Fitting a nanobody to a helical surface of a bacterial dehydratase

A surface built from helices poses an awkward chemical problem. Its backbone hydrogen bonds are largely satisfied already, so a binder must work mostly with side chains, covering the oily ones without stranding the polar ones away from water. Here the target is a putative bacterial pterin-4-alpha-carbinolamine dehydratase, and the binder is a nanobody. All structures and effects on binding are computed rather than measured, and they may be mistaken.

Target sequence: MTIQPASDQHLQAFLNSHPHWTVHNQKLHGQWVFENFVQAFAFMTAVALTAEAANHHPDWSNQYQRVTIDLTTHEAGGITQRDFELAEQIDRIVDHFQQGK

Starting nanobody: QVQLQESGGGLVQAGGSLRLSCAASGSISSNDFFGWYRQAPGKEREFVAAIIGPVLKVYADSVKGRFTISRDNAKNTVYLQMNSLKPEDTAVYYCAVLVLGAPGKSYWGQGTQVTVSS

Numbering runs sequentially along each chain and follows no antibody scheme. At the start, the nanobody's CDR2 lies along the target helix carrying V38, A42 and T45, while CDR3 reaches between the target's L49 and I93. Nanobody F33 and several framework residues gather around the target's H96 and F97. Every mutation is in the nanobody, and each mutant is compared with the incumbent, the best design so far.

Introduce I52L and L56G in CDR2 with A102L in CDR3, and what you get is a large predicted decline in binding. The mutant cannot be placed reliably on the target. I52 touches the target's A42 in the incumbent, L56 covers F41, A42 and T45, and A102 meets A54. Glycine removes the side chain at 56 altogether, a plausible cost, although either new leucine could also fit badly.

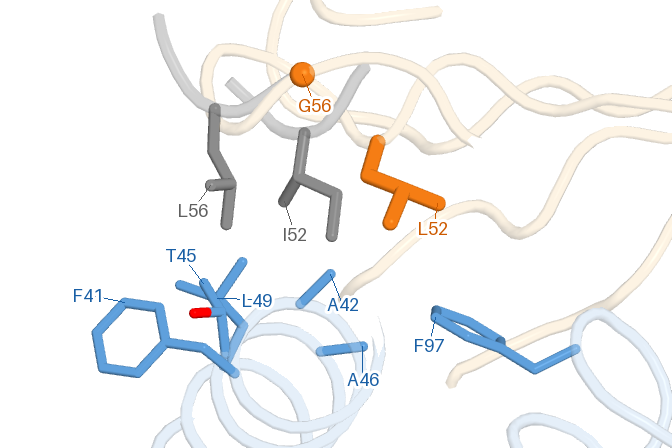
I52L and L56G near the target's F41, A42 and T45, with old side chains gray, new ones orange and target residues blue. Only one of the repeated predictions is pictured each time, with dashes for its possible hydrogen bonds; the text goes by what most predictions agree on, which may be fewer bonds.

After F33I in CDR1 and Y59W in CDR2, the binder is expected to bind far more loosely, and no dependable complex emerges. The flat ring of F33 rests against the target's H96 and F97, a fit that branched isoleucine may not reproduce. Y59 bonds to the target's N36 and Q39 through its backbone, so those contacts do not say how tryptophan would fare.

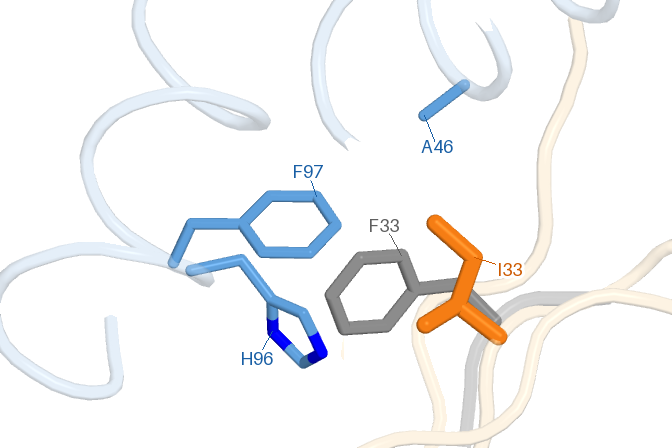
F33I beside the target's A46, H96 and F97.

Predicted binding after G101P and G104E, both in CDR3, is weaker. The glycines only graze the target. P101 now meets the target's A53 and makes a backbone hydrogen bond to T50, while the backbone of E104 bonds to R92. However, nanobody Y37 and R45 leave the target's G100, and nanobody L56 leaves F41. The loop's gains may come at the expense of fit elsewhere.

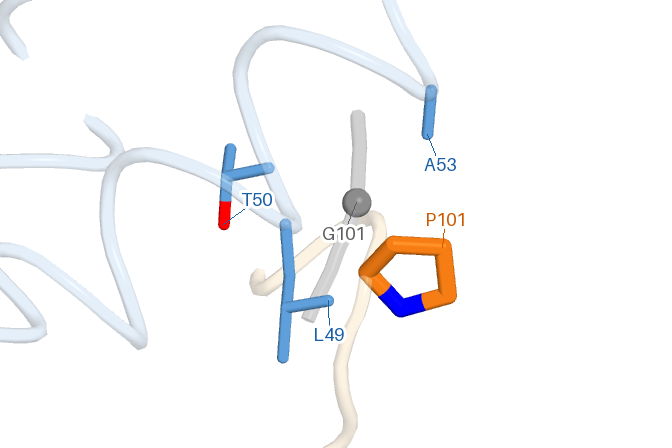
G101P beside the target's L49, T50 and A53.

Introduce V99L and A102P in CDR3, and the prediction is an improvement in binding. V99 has no lasting contact, whereas L99 makes a backbone hydrogen bond to the target's Q89, and neighboring L100 gains one to T50. P102 merely brushes the target's A53, giving up alanine's contact with A54, and nanobody Y37 and W108 leave the target's G100. Because the gains involve backbone, the pair probably helps by reshaping the loop. This mutant becomes the incumbent.

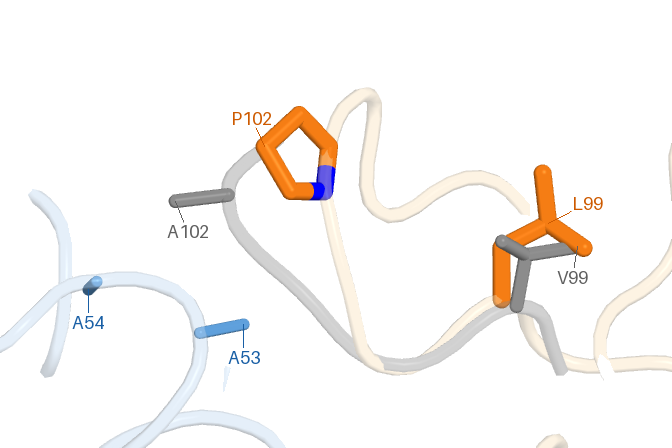
V99L and A102P, with the target's A53 and A54.

After L56V and V58A in CDR2, the binder is predicted to bind more tightly. V56 reaches the same target residues as leucine, F41, A42 and T45. A58 keeps the target's V38 and Q39 but releases A42 and F97, while nanobody I52 gains T45. Smaller side chains may let CDR2 settle more comfortably against the helix. Both mutations are carried forward.

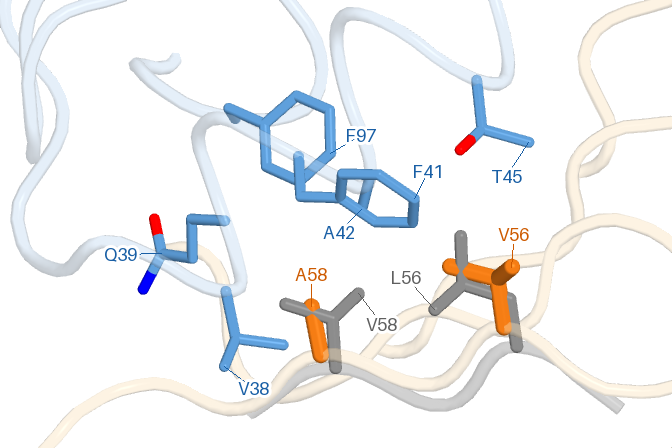
L56V and V58A near the target's V38, Q39, A42 and T45.

Predicted binding after K57T in CDR2 and S106D in CDR3 is about the same. Position 57 hardly reaches the target's V38 with either residue. D106 preserves serine's hydrogen bond to the target's H96 and adds a salt bridge to R92. Meanwhile, the backbone bond of nanobody L99 switches from Q89 to R92, L98 loses R92, and framework R45 loses a hydrogen bond to the target's Q99. Gains and losses may cancel, and the incumbent stays.

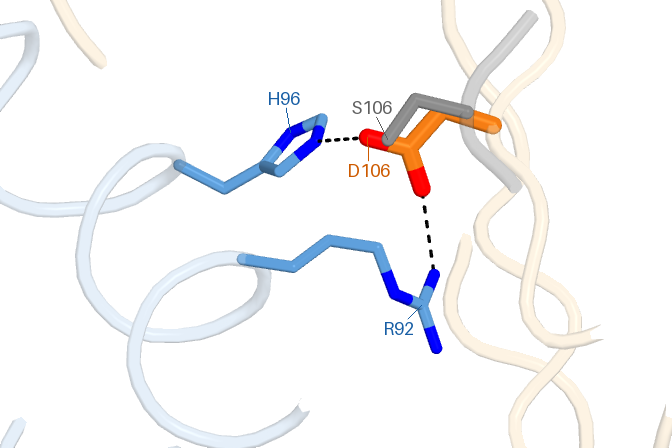
S106D beside the target's R92 and H96.

Introduce A58G, G104Y and S106G, and you get a steep predicted decline, with no trustworthy binding geometry. The glycines remove the methyl group facing the target's V38 and Q39 and the hydroxyl that bonds to H96. Tyrosine adds bulk where the incumbent's G104 now makes a backbone hydrogen bond to the target's R92. Any of these could be responsible.

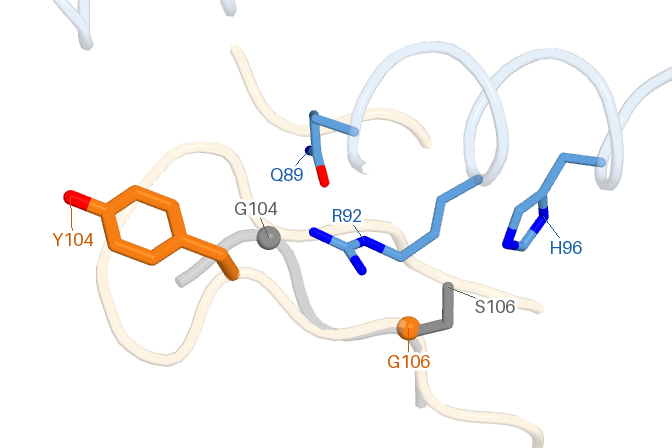
G104Y and S106G overlaid on the incumbent's pose, near the target's Q89, R92 and H96.

After K57I and G104A, the binder is expected to bind much more loosely, and its position on the target becomes uncertain. K57 is peripheral, so suspicion falls on G104 and its bond to the target's R92. Glycine can adopt backbone angles that even alanine finds costly, though the effect of K57I cannot be separated out.

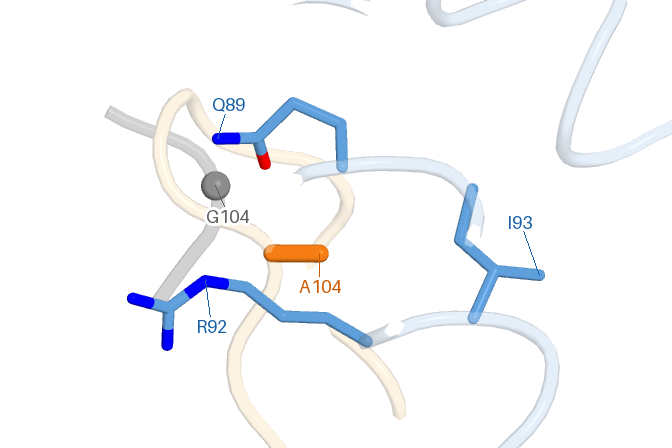
G104A near the target's Q89, R92 and I93.

Predicted binding after F33W, L98G and L99I is far weaker, and the complex is poorly defined. In CDR3, L98 lies across the target's R92, I93 and H96, and glycine would leave that surface uncovered. Tryptophan may crowd the target's H96 and F97, while isoleucine, which branches close to the backbone, may disturb the bond from position 99 to Q89.

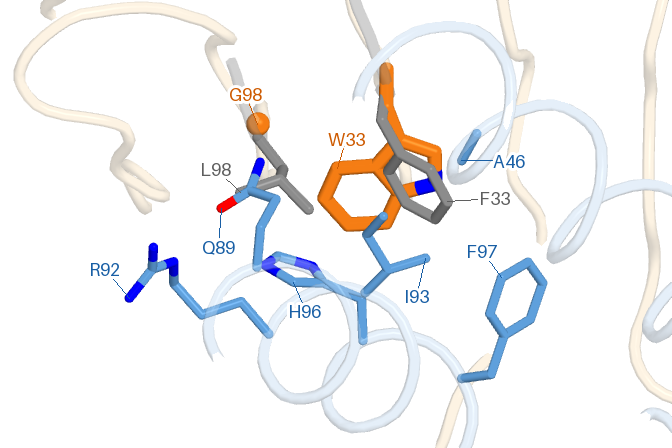
F33W and L98G overlaid on the incumbent's pose, near the target's R92, I93, H96 and F97.

Introduce V56H, L99T and G104L, and the computed result is a large decline, with no convincing placement. Histidine brings a polar ring to the patch that valine covers, the target's F41, A42 and T45. The other mutations alter residues whose backbones bond to the target's Q89 and R92, so both loops may suffer.

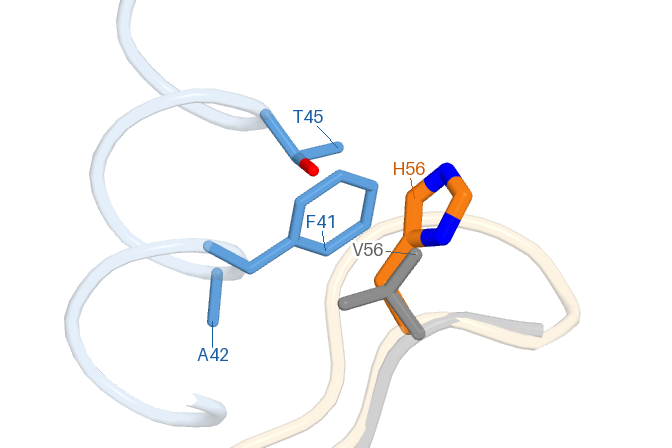
V56H overlaid on the incumbent's pose, beside the target's F41, A42 and T45.

After L100D and G101A in CDR3, the binder is predicted to bind far more loosely. L100 nestles among the target's A46, L49 and I93, with its backbone bonded to T50, but D100 retains only L49. The backbone bonds from nanobody L99 and G104 disappear too. Position 101 just skims the target's A53 before and after, so the likelier cause is aspartate, whose charge is costly to take out of water among hydrocarbon side chains.

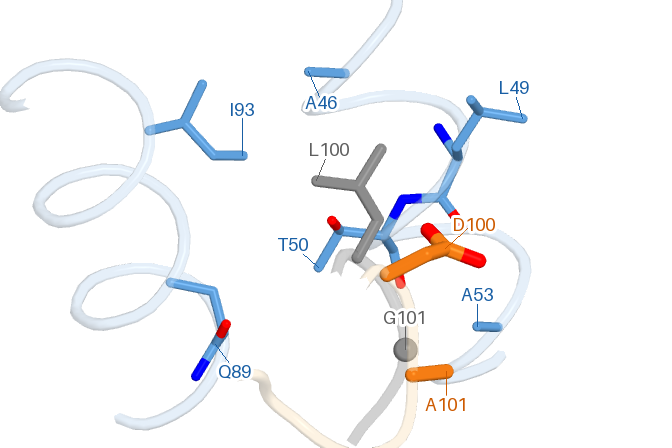
L100D and G101A near the target's A46, L49, T50, A53 and I93.

Predicted binding after A58V and L99V, which restore two starting residues, is much weaker. V58 regains the target's A42, but nanobody I52 loses T45. V99 drops the bond to the target's Q89, and nanobody Y37 and R45 lose the target's Q99. This supports keeping A58 and L99, without showing which matters more.

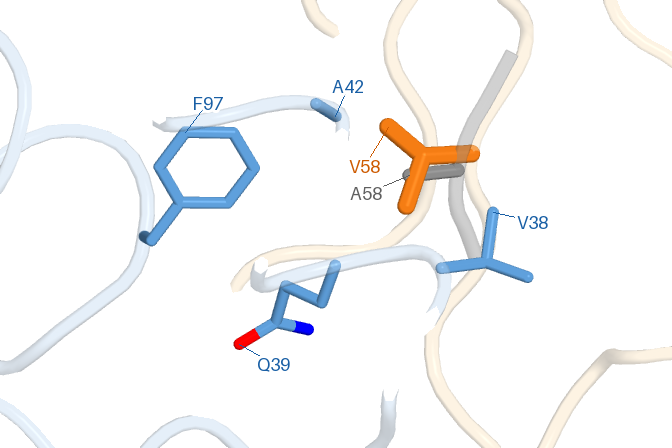
A58V near the target's V38, Q39, A42 and F97.

Introduce P103Y and G104Q in CDR3, and you get a predicted decline. P103 lightly touches the target's R92, and tyrosine finds no stable partner. Q104 replaces glycine's backbone bond with hydrogen bonds to the target's T50 and R92, and it also meets Q89. Yet nanobody L98 loses R92, and L99 and L100 lose their backbone bonds. The new contacts seem a poor exchange for the loop's existing arrangement.

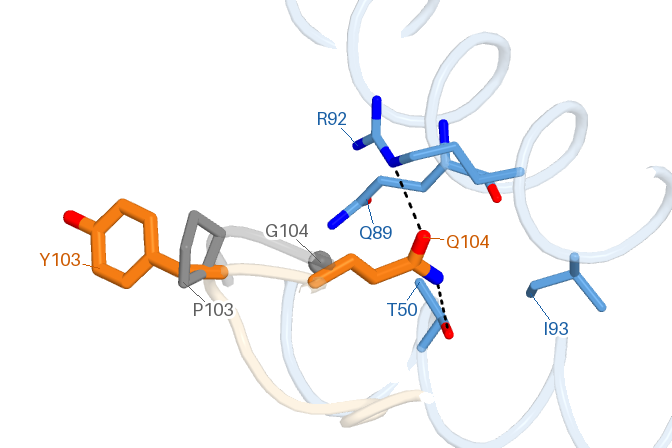
P103Y and G104Q near the target's T50, Q89 and R92.

After I52V, G101T and S106D, the binder is expected to bind more tightly. V52 covers the target's A42, T45 and A46, as isoleucine does, with less bulk. T101 rests against the target's L49 and A53, where glycine offers almost nothing. D106 keeps the hydrogen bond to H96 and leans against that residue, this time without a salt bridge. Nanobody L100 also gains contact with T50, and P103 with Q89. A snugger CDR3 is a plausible explanation, though no single mutation can take the credit. All three enter the new incumbent.

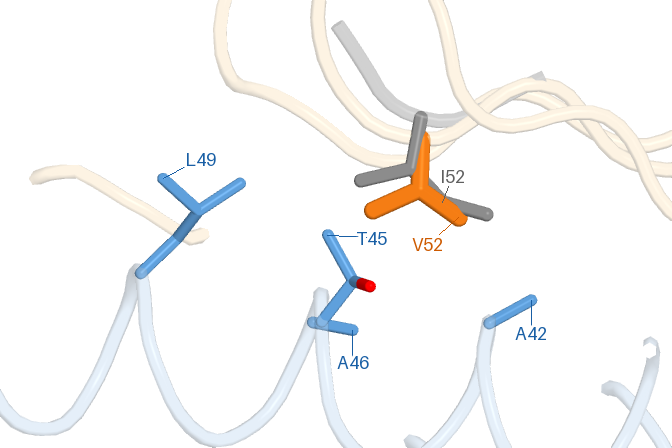
I52V beside the target's A42, T45, A46 and L49.

Predicted binding after F33L, V56H and P102W is weaker. L33 still meets the target's H96 and F97, but H56 keeps only T45, losing F41 and A42. W102 spreads over the target's A54, E85, L86 and Q89, far beyond proline's reach, while nanobody T101 and P103 lose their contacts. Despite small framework gains near H96 and F97, the added surface apparently fails to repay these losses.

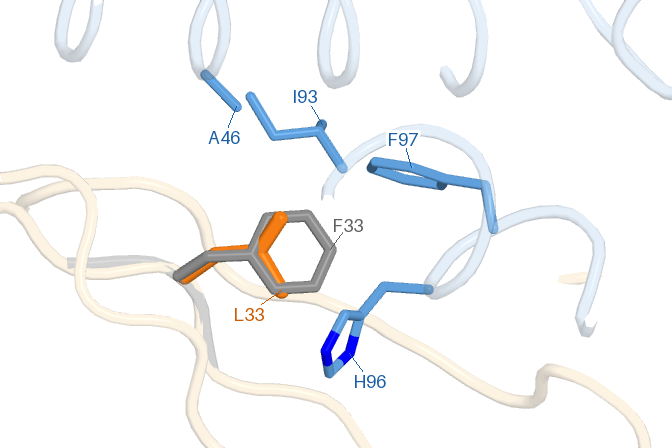
F33L near the target's I93, H96 and F97.

Introduce F33Y, V52T and V56H, and the prediction is a sharp decline, with no reliable docking arrangement. Each adds polarity to a nonpolar contact: position 33 faces the target's H96 and F97, while 52 and 56 cover the stretch from F41 to A46. Burying polar groups without suitable partners could explain the result.

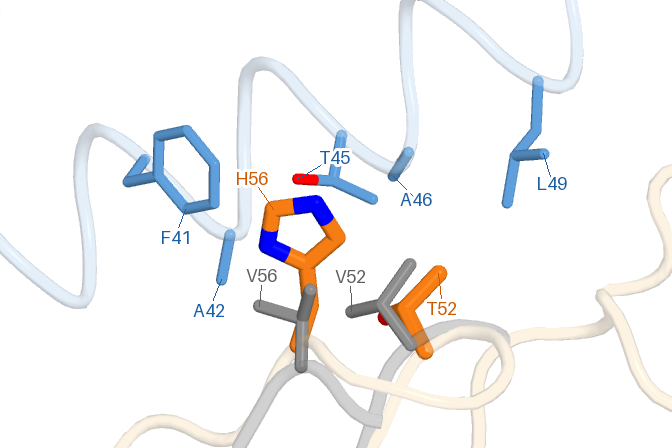
V52T and V56H overlaid on the incumbent's pose, near the target's F41, A42, T45 and A46.

After K57F and A96N, the latter at the base of CDR3, the binder is predicted to bind much more loosely and has no well-defined place on the target. K57 only brushes the target's V38, and nanobody A96 scarcely meets the target's H96. These contacts do not explain the loss.

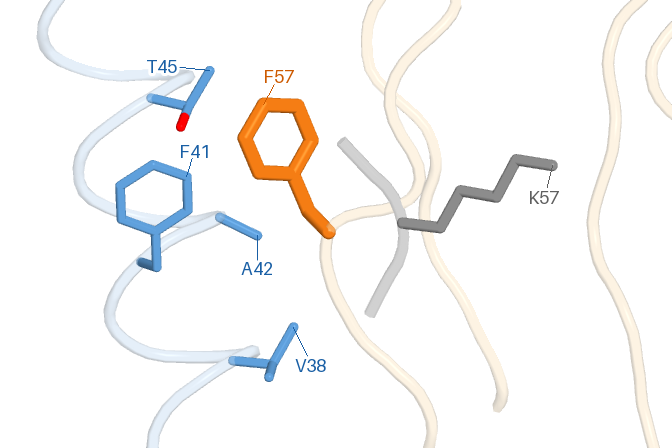
K57F overlaid on the incumbent's pose, near the target's V38, F41, A42 and T45.

The best design overall therefore carries I52V, L56V, V58A, V99L, G101T, A102P and S106D. It is predicted to bind far better than the starting nanobody, and its interface is modelled with confidence.

Final nanobody: QVQLQESGGGLVQAGGSLRLSCAASGSISSNDFFGWYRQAPGKEREFVAAIVGPVVKAYADSVKGRFTISRDNAKNTVYLQMNSLKPEDTAVYYCAVLLLTPPGKDYWGQGTQVTVSS

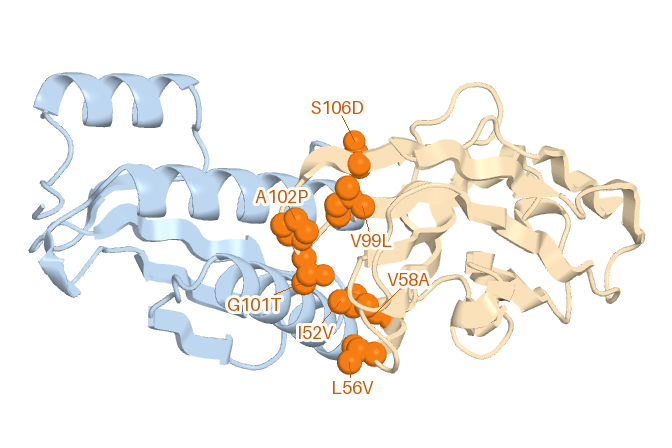
The final complex, with the target pale blue, the nanobody pale orange and side chains that differ from the start as orange spheres.

Along the target's V38 to A46 helix, the predictions favor compact nonpolar side chains: V52, V56 and A58 in the nanobody. They favor F33 against the target's H96 and F97, L98 over I93, and L100 among A46, L49 and I93, with T101 beside L49 and A53. The target's H96 takes hydrogen bonds from nanobody Y37 and D106. Nanobody F47, Y59 and D61 supply further contacts around the target's E35 to Q39, although their individual importance is untested.

The predictions also favor a CDR3 whose backbone bonds from L99, L100 and G104 to the target's Q89, T50 and R92, respectively. Since mutations always come in groups here, the warnings are inferences: avoid replacing F33 or G104, putting charge at 100 or polar groups at 52 and 56, and cutting contacting side chains down to glycine. Be wary, too, of a large residue that gains contacts while its neighbors lose theirs.